Researcher: The surface in question is a mostly helical face of a bacterial DUF507 family protein, bordered by a short strand and some loops. The binder is a 72-residue miniprotein.

The target sequence is: MRLSDDKISHLTHLSLKGLLDKKIITSLTEESAIRREIKRIIVKELKLAESIDESIRKKLQSYSKKIPEGSPEWDVLYHRFFQEESTKKGRI

The starting design is: QPPLIEIYSENYEEAKKDFKEIGEEFREAFEDDEGKKGKGSRKEPIIFSKIFEKIILNLLRKLTKKKRKKHH

Modelled complex:
Amino acid sequence: MRLSDDKISHLTHLSLKGLLDKKIITSLTEESAIRREIKRIIVKELKLAESIDESIRKKLQSYSKKIPEGSPEWDVLYHRFFQEESTKKGRI
Amino acid sequence: QPPLIEIYSENYEEAKKDFKEIGEEFREAFEDDEGKKGKGSRKEPIIFSKIFEKIILNLLRKLTKKKRKKHH
């Protein structure tokens, strides 16, 4: 995981504060319990995205044809593979 | 297992606007590390957008009291 604990705590704070301040949600328990779950979800999703990104990059680098990173062809393949991996790993 | 939050909004479209604002703050906080990457690539916005959306959806699904079928 690349992000520091301070960054992750900051992202957790922004998420909770934003949801409460904009009155999207209300707390049914202590905020510390909610913050803990938000942090857990953030960490899990970031680690999953990093794993997917690594898998896709290895797959694209293994092609005998070189596809330059940042090229339109690379972007199309990356996006497609990301959606496929995310669907396979990301739901319920 | 009792839920941790309850969703206030009856109007999901209004909630989506607020999610976008929170998402921009989330993206800006994430991009403070961007100076180290230096790639300036379209990939980061795409991946970040998908990560943020999943985080919010997972949060609401796992933590809300009752998720009514208000979607199409």
């Amino acid at each position: 995981m690349r992000l520091s604990d301070d960054k992750i705590s900051h992202l957790t704070h922004l998420s909770l504060k934003g949801l409460l301040d904009k009155k999207i949600i209300t707390s049914l328990t202590e905020e510390s319990a909610i913050r803990r779950e938000i942090k857990r979800i953030i960490v899990k999703e970031l680690k999953l995205a990093e794993s997917i990104d690594e898998s896709i990059r290895k797959k694209l680098q293994s092609y005998s044809k070189k596809i330059p990173e940042g090229s339109p062809e690379w972007d199309v393949l990356y996006h497609r593979f990301f959606q496929e991996e995310s669907t396979k790993k990301g739901r319920i | 297992q009792p839920p941790l939050i309850e969703i206030y909004s009856e109007n999901y479209e209004e909630a989506k606007k607020d999610f976008k604002e929170i998402g921009e703050e989330f993206r800006e906080a994430f991009e403070d590390d961007e100076g180290k990457k230096g790639k300036g690539s379209r990939k980061e916005p795409i991946i970040f957008s998908k990560i943020f959306e999943k985080i919010i959806l997972n949060l609401l699904r796992k933590l809300t009291k009752k998720k009514r079928k208000k979607h199409h």

How should I read the results?

Modeller: The structures are computed rather than measured, so every effect on binding is a prediction too. Each design is made from the best design so far and compared with it. The starting design has no reliably placed position on the target.

Researcher: What does K54Y do, in the binder's second helix?

Modeller: Computed binding stays about level. An aromatic ring replaces a flexible, positively charged side chain, but the binder's placement is uncertain with either, so there are no dependable contacts to compare. Lys54 stays.

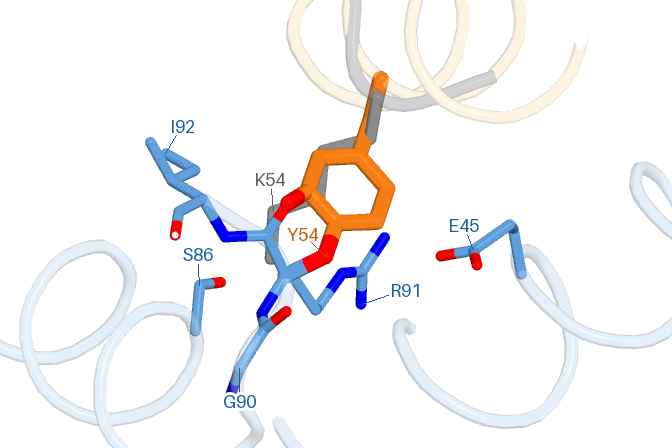
K54Y is shown with target Glu45, Ser86 and Arg91, with the old side chain in gray, the new one in orange and target residues in blue. Each close-up shows one of several predicted models, with close polar atoms joined by dashes; the description keeps to bonds found in a majority of the models.

Researcher: And E21A, in the first helix?

Modeller: Predicted affinity is essentially unchanged. Alanine removes a negative charge and generally suits a helix, but the binder still has no well-defined place on the target. The substitution is dropped.

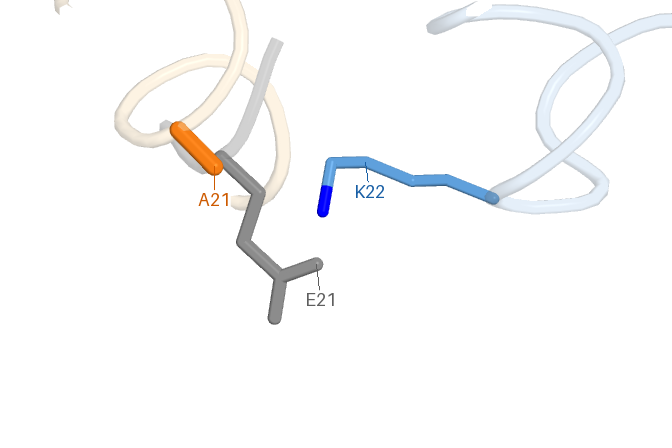
E21A is shown with target Lys22.

Researcher: What about F26W, in the same helix?

Modeller: It performs about the same in silico. Tryptophan offers a larger aromatic surface, yet the docking remains too uncertain to say what that surface touches. Phe26 is retained.

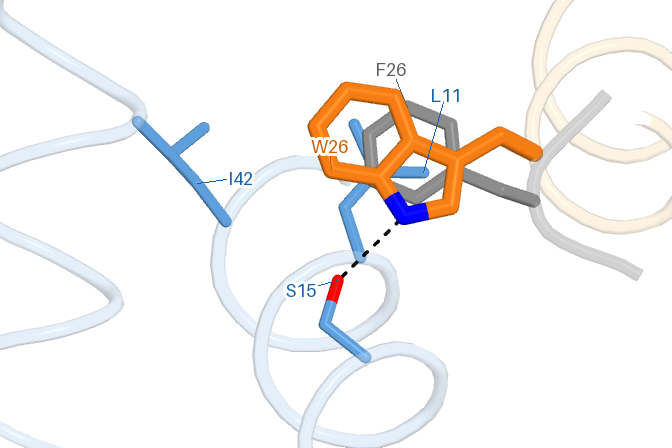
F26W is shown with target Leu11, Ser15 and Ile42.

Researcher: How does F30L fare, one turn along?

Modeller: Computed binding hardly moves. Leucine keeps the position hydrophobic with less bulk, but the complex is still unresolved, so this says little about what the position prefers. The starting design remains the reference.

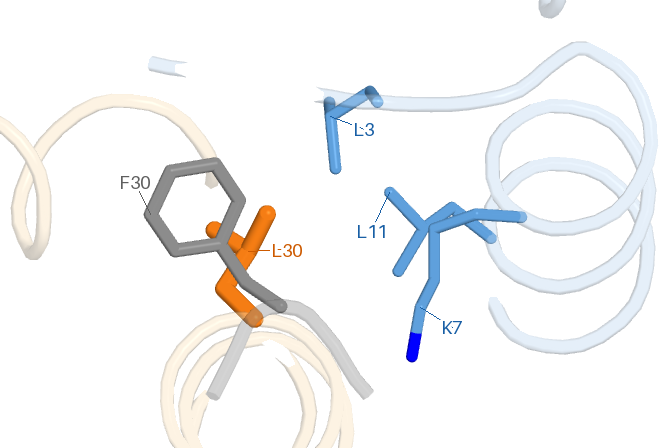
F30L is shown with target Leu3, Lys7 and Leu11.

Researcher: What happens with L59I, in the second helix?

Modeller: Predicted affinity increases, and the binder now takes a defined position, with its Ile59 against target Ile38 and Ile41. Isoleucine is the same size as leucine but branches closer to the backbone, and that shape may fit this hydrophobic patch better. This is an inference, since Leu59 has no trustworthy contacts for comparison. L59I is carried forward.

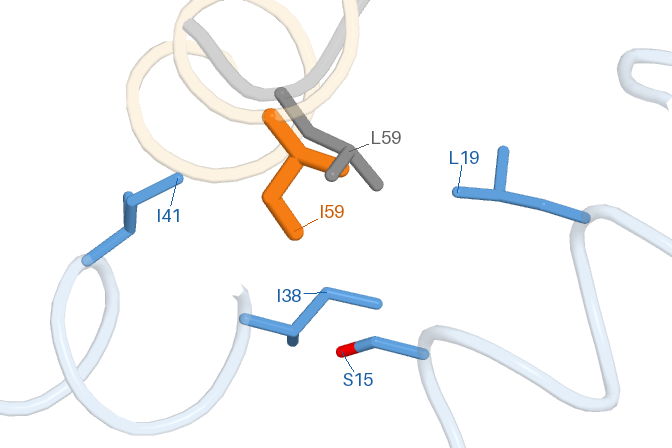
L59I is shown with target Ser15, Leu19, Ile38 and Ile41.

Researcher: What does I47M do, earlier in that helix?

Modeller: It scores about level with the best design so far in silico. Binder Ile47 rests against target Tyr78, whereas the more flexible methionine reaches Phe82. Binder Ile46 also picks up target His79, while the salt bridge from binder Glu21 to target Lys22 disappears. Trading one aromatic partner for another seems to bring no net benefit, so Ile47 stays.

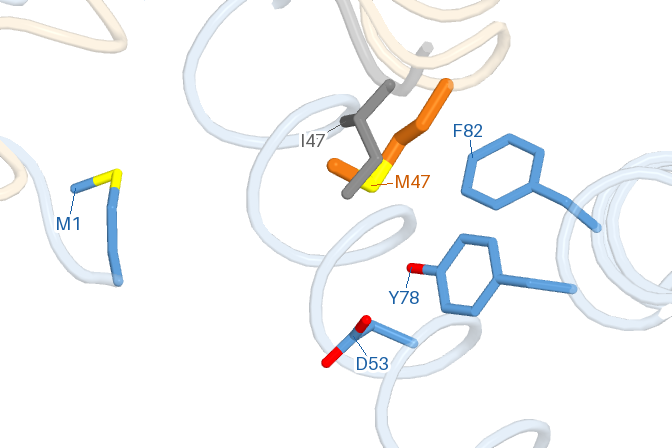
I47M is shown with target Asp53, Tyr78 and Phe82.

Researcher: How about F26L?

Modeller: Computed binding goes up. Binder Phe26 touches target Leu11, while leucine meets both Leu11 and Leu14. Elsewhere, binder Phe30 shifts from target Leu3 to Lys7, binder Glu34 forms a salt bridge with that lysine, and binder Phe48 reaches target Ala49, though binder Ala15 loses target Ile24.

A smaller aliphatic side chain may let the first helix settle more closely on these leucines. The lack of benefit from tryptophan fits that idea, although that comparison lacks a defined complex. F26L joins L59I.

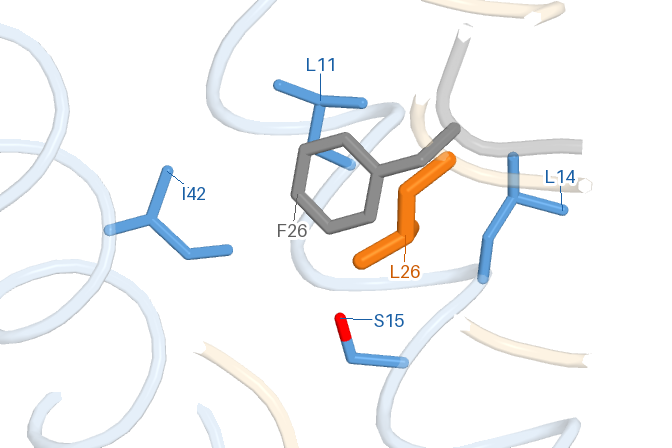
F26L is shown with target Leu11, Leu14, Ser15 and Ile42.

Researcher: What is the effect of N58K, in the second helix?

Modeller: Predicted affinity holds roughly steady. Binder Asn58 hydrogen-bonds to target Glu45. Lysine makes a salt bridge there instead and lies against Glu45 and Ile41, while binder Phe30 gains target Leu46. A surface salt bridge must compete with water, so it may be worth no more than the hydrogen bond it replaces. Asn58 is kept.

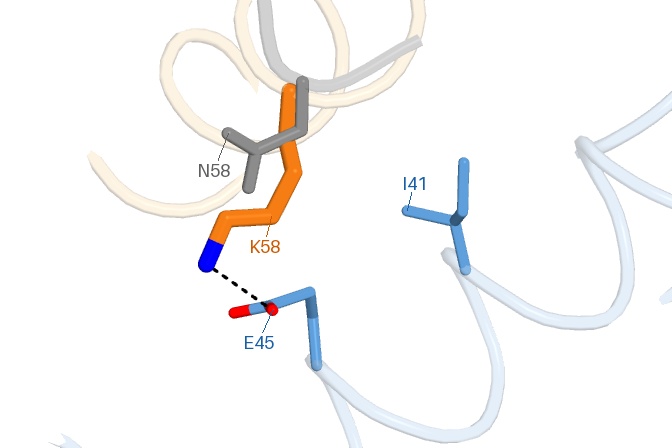
N58K is shown with target Ile41 and Glu45.

Researcher: And F52L, in that same helix?

Modeller: It underperforms in silico. Binder Phe52 sits against target Leu46, but leucine keeps no consistent contact with the target. Binder Phe48 also loses target Ala49, and binder Glu44 comes near the similarly charged target Asp75.

New contacts, from binder Tyr8 to target Ile24 and a salt bridge from binder Asp33 to target Lys7, apparently do not compensate. The ring's reach seems to matter here, so Phe52 stays.

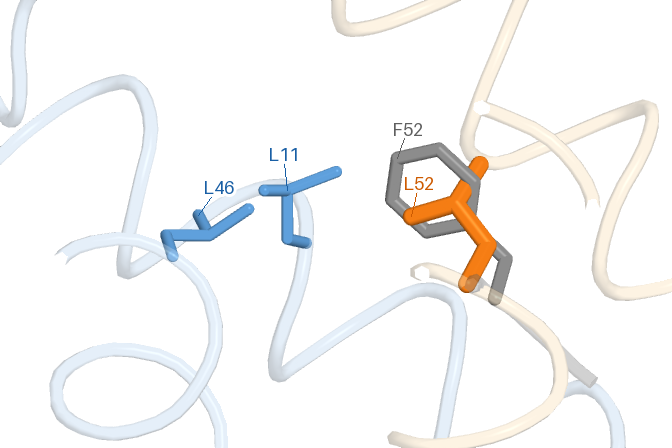
F52L is shown with target Leu11 and Leu46.

Researcher: What about F48V+K62V, both in the second helix?

Modeller: Together they leave computed binding about where it is. Valine at binder position 48 gives up the phenylalanine's contact with target Ala49. At position 62, valine keeps the contact with target Ile41 and removes a positive charge near target Lys44. Binder Phe30 and Leu63 also gain target Leu46 and Ile38, respectively.

Lost packing and relieved repulsion might cancel, or both might be minor; the pair cannot tell us which. Neither substitution is kept.

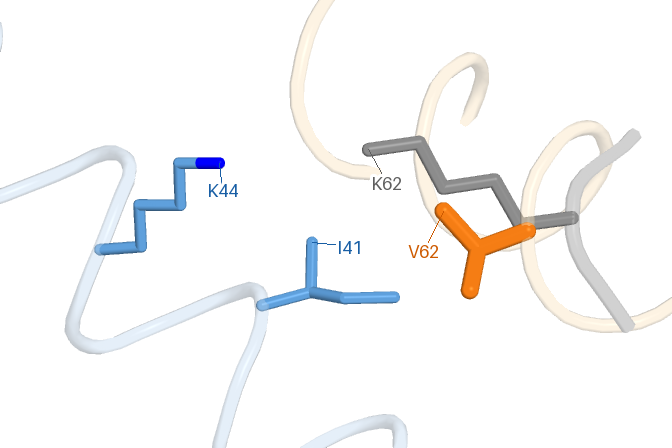
K62V, from the F48V+K62V design, is shown with target Ile41 and Lys44.

Researcher: What does H72Q do at the binder's C-terminus?

Modeller: There is no appreciable change in predicted affinity. Neither histidine nor glutamine stays in touch with the target from this loop position, which probably explains the indifference. His72 remains.

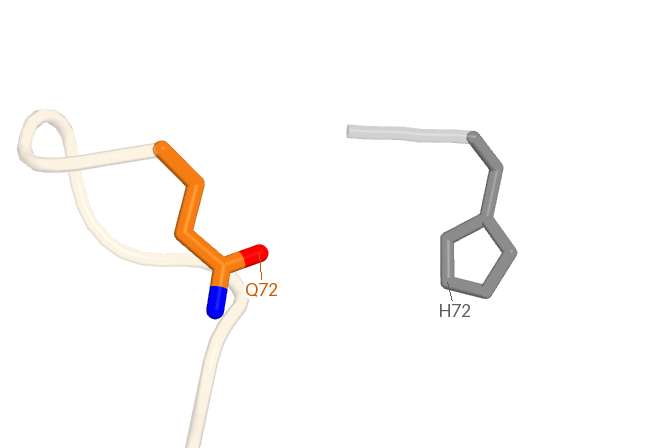
H72Q is shown with the old binder laid onto the new pose and no target residue close enough to draw.

Researcher: How does K54Y behave with L59I and F26L in place?

Modeller: Once again it performs about the same in silico. Binder Lys54 only grazes target Glu45, while tyrosine lies against Glu45 and Arg91. Binder Glu25 and Phe30 also gain target Leu14 and Leu46, respectively. The added contacts do not explain the flat result, though a ring beside flexible, charged side chains may bury little useful surface. Lys54 stays.

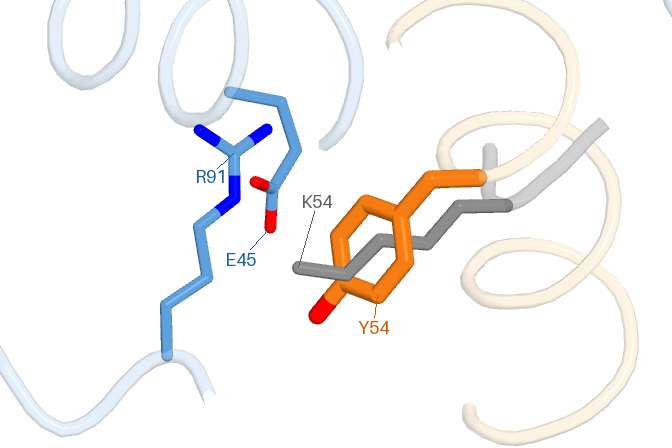
K54Y is shown with target Glu45 and Arg91.

Researcher: What happens with I5G, in the binder's first strand?

Modeller: Predicted affinity decreases. Binder Ile5 nestles against target Ile25 and Ile34, whereas glycine merely brushes Thr26 and Leu28. The salt bridge from binder Asp18 to target Lys22 also goes, although binder Leu63 reaches target Ile34.

Glycine removes the hydrophobic side chain and makes the backbone more flexible, and either could loosen this strand's hold. Ile5 is retained.

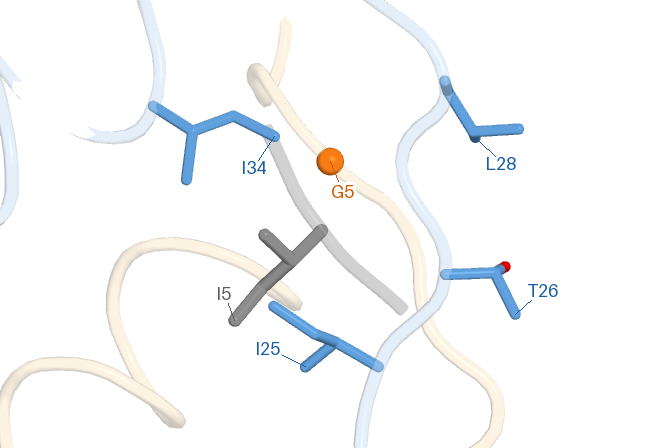
I5G is shown with target Ile25, Thr26, Leu28 and Ile34.

Researcher: And P45E, near the start of the second helix?

Modeller: It outperforms the best design so far in silico. Binder Pro45 touches target Tyr78, yet the glutamate has no lasting target contact. Binder Lys43 gains target Asp75 and binder Phe30 gains target Leu46, while binder Phe48 loses target Ala49 and binder Glu44 approaches the like-charged target Asp53.

These mixed changes do not clearly explain the gain. Replacing a rigid proline may let the helix adjust, and a negative charge generally suits a helix's N-terminal end. P45E is carried forward.

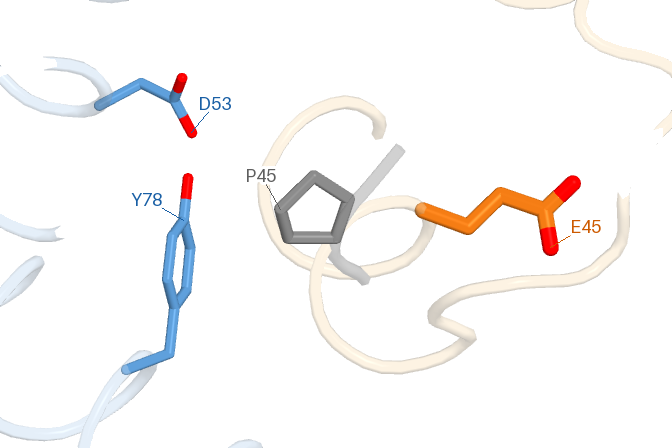
P45E is shown with target Asp53 and Tyr78.

Researcher: What does E34D do, late in the first helix?

Modeller: Computed binding stays much the same. Binder Glu34 lies along target Arg2 and Lys7 and forms salt bridges with both. The shorter aspartate keeps only the bridge to Lys7, which suggests that the charge pairing with Arg2 adds little. The substitution is dropped.

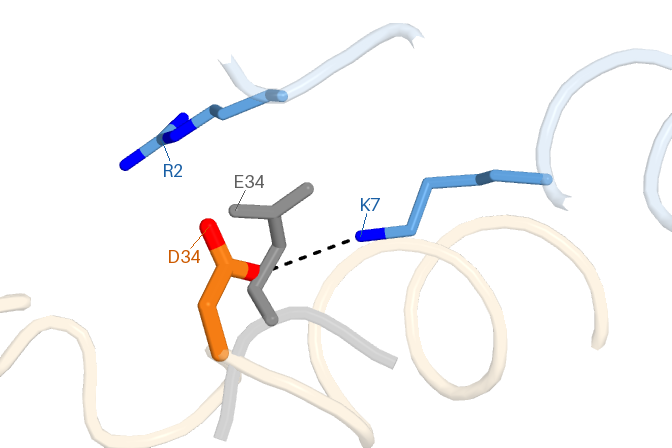
E34D is shown with target Arg2 and Lys7.

Researcher: How does E34M+K43V fare?

Modeller: Predicted affinity increases. Binder Met34 still lies against target Arg2 but gives up the salt bridges and the Lys7 contact. In the second helix, binder Val43 keeps the lysine's contact with target Asp75 and adds His79. Binder Phe48 regains target Ala49, while binder Phe30 loses target Lys7.

Both substitutions replace a charge with a hydrophobic side chain, which may lower the cost of shedding water at the interface. Neither appears alone, so the credit belongs to the pair, and both are kept.

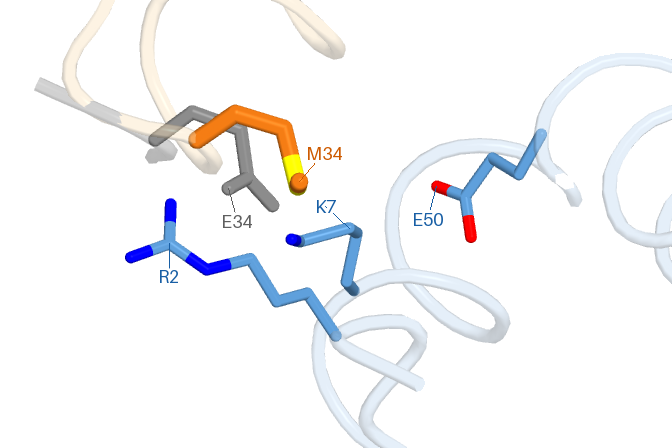
E34M, from the E34M+K43V design, is shown with target Arg2, Lys7 and Glu50.

Researcher: Which design is best overall?

Modeller: The one carrying F26L+E34M+K43V+P45E+L59I. It scores far above the starting design in silico, and its interface is predicted with confidence.

Its sequence is: QPPLIEIYSENYEEAKKDFKEIGEELREAFEDDMGKKGKGSRVEEIIFSKIFEKIILNILRKLTKKKRKKHH

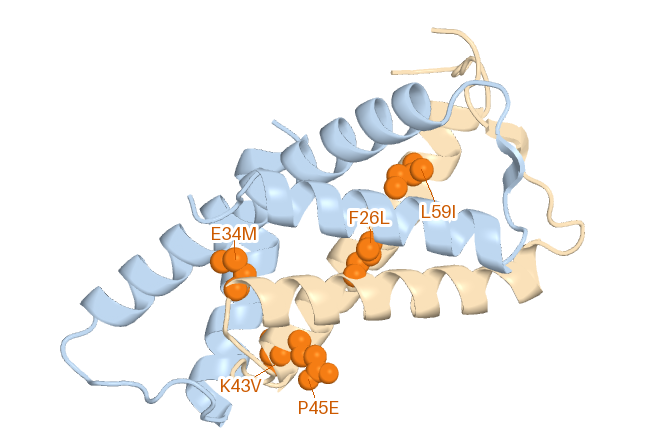
The whole final complex is shown with the target in pale blue, the binder in pale orange and the side chains that differ from the start as orange spheres.

Researcher: So what does this target want from a binder?

Modeller: The predictions favor hydrophobic side chains fitted to each patch. That means a branched isoleucine at binder position 59 against target Ile38 and Ile41, a compact leucine at 26 against target Leu11 and Leu14, and a longer-reaching phenylalanine at 52 against target Leu46. They also favor isoleucine at 5 against target Ile25 and Ile34, beside the backbone hydrogen bonds that binder Leu4, Glu6 and Tyr8 make to target Leu28, Thr26 and Ile24.

Binder Ile47 and Ile51 cover the target's aromatic patch around Phe82 in the final model, though methionine does about as well at 47. Toward the edges, the predictions favor glutamate over proline at binder position 45, and methionine at 34 together with valine at 43.

They argue against trimming binder Phe52 to leucine or Ile5 to glycine. They also give little reason to chase a salt bridge or an aromatic contact at target Glu45, or to vary the binder's terminal residue, since those changes leave computed binding about level.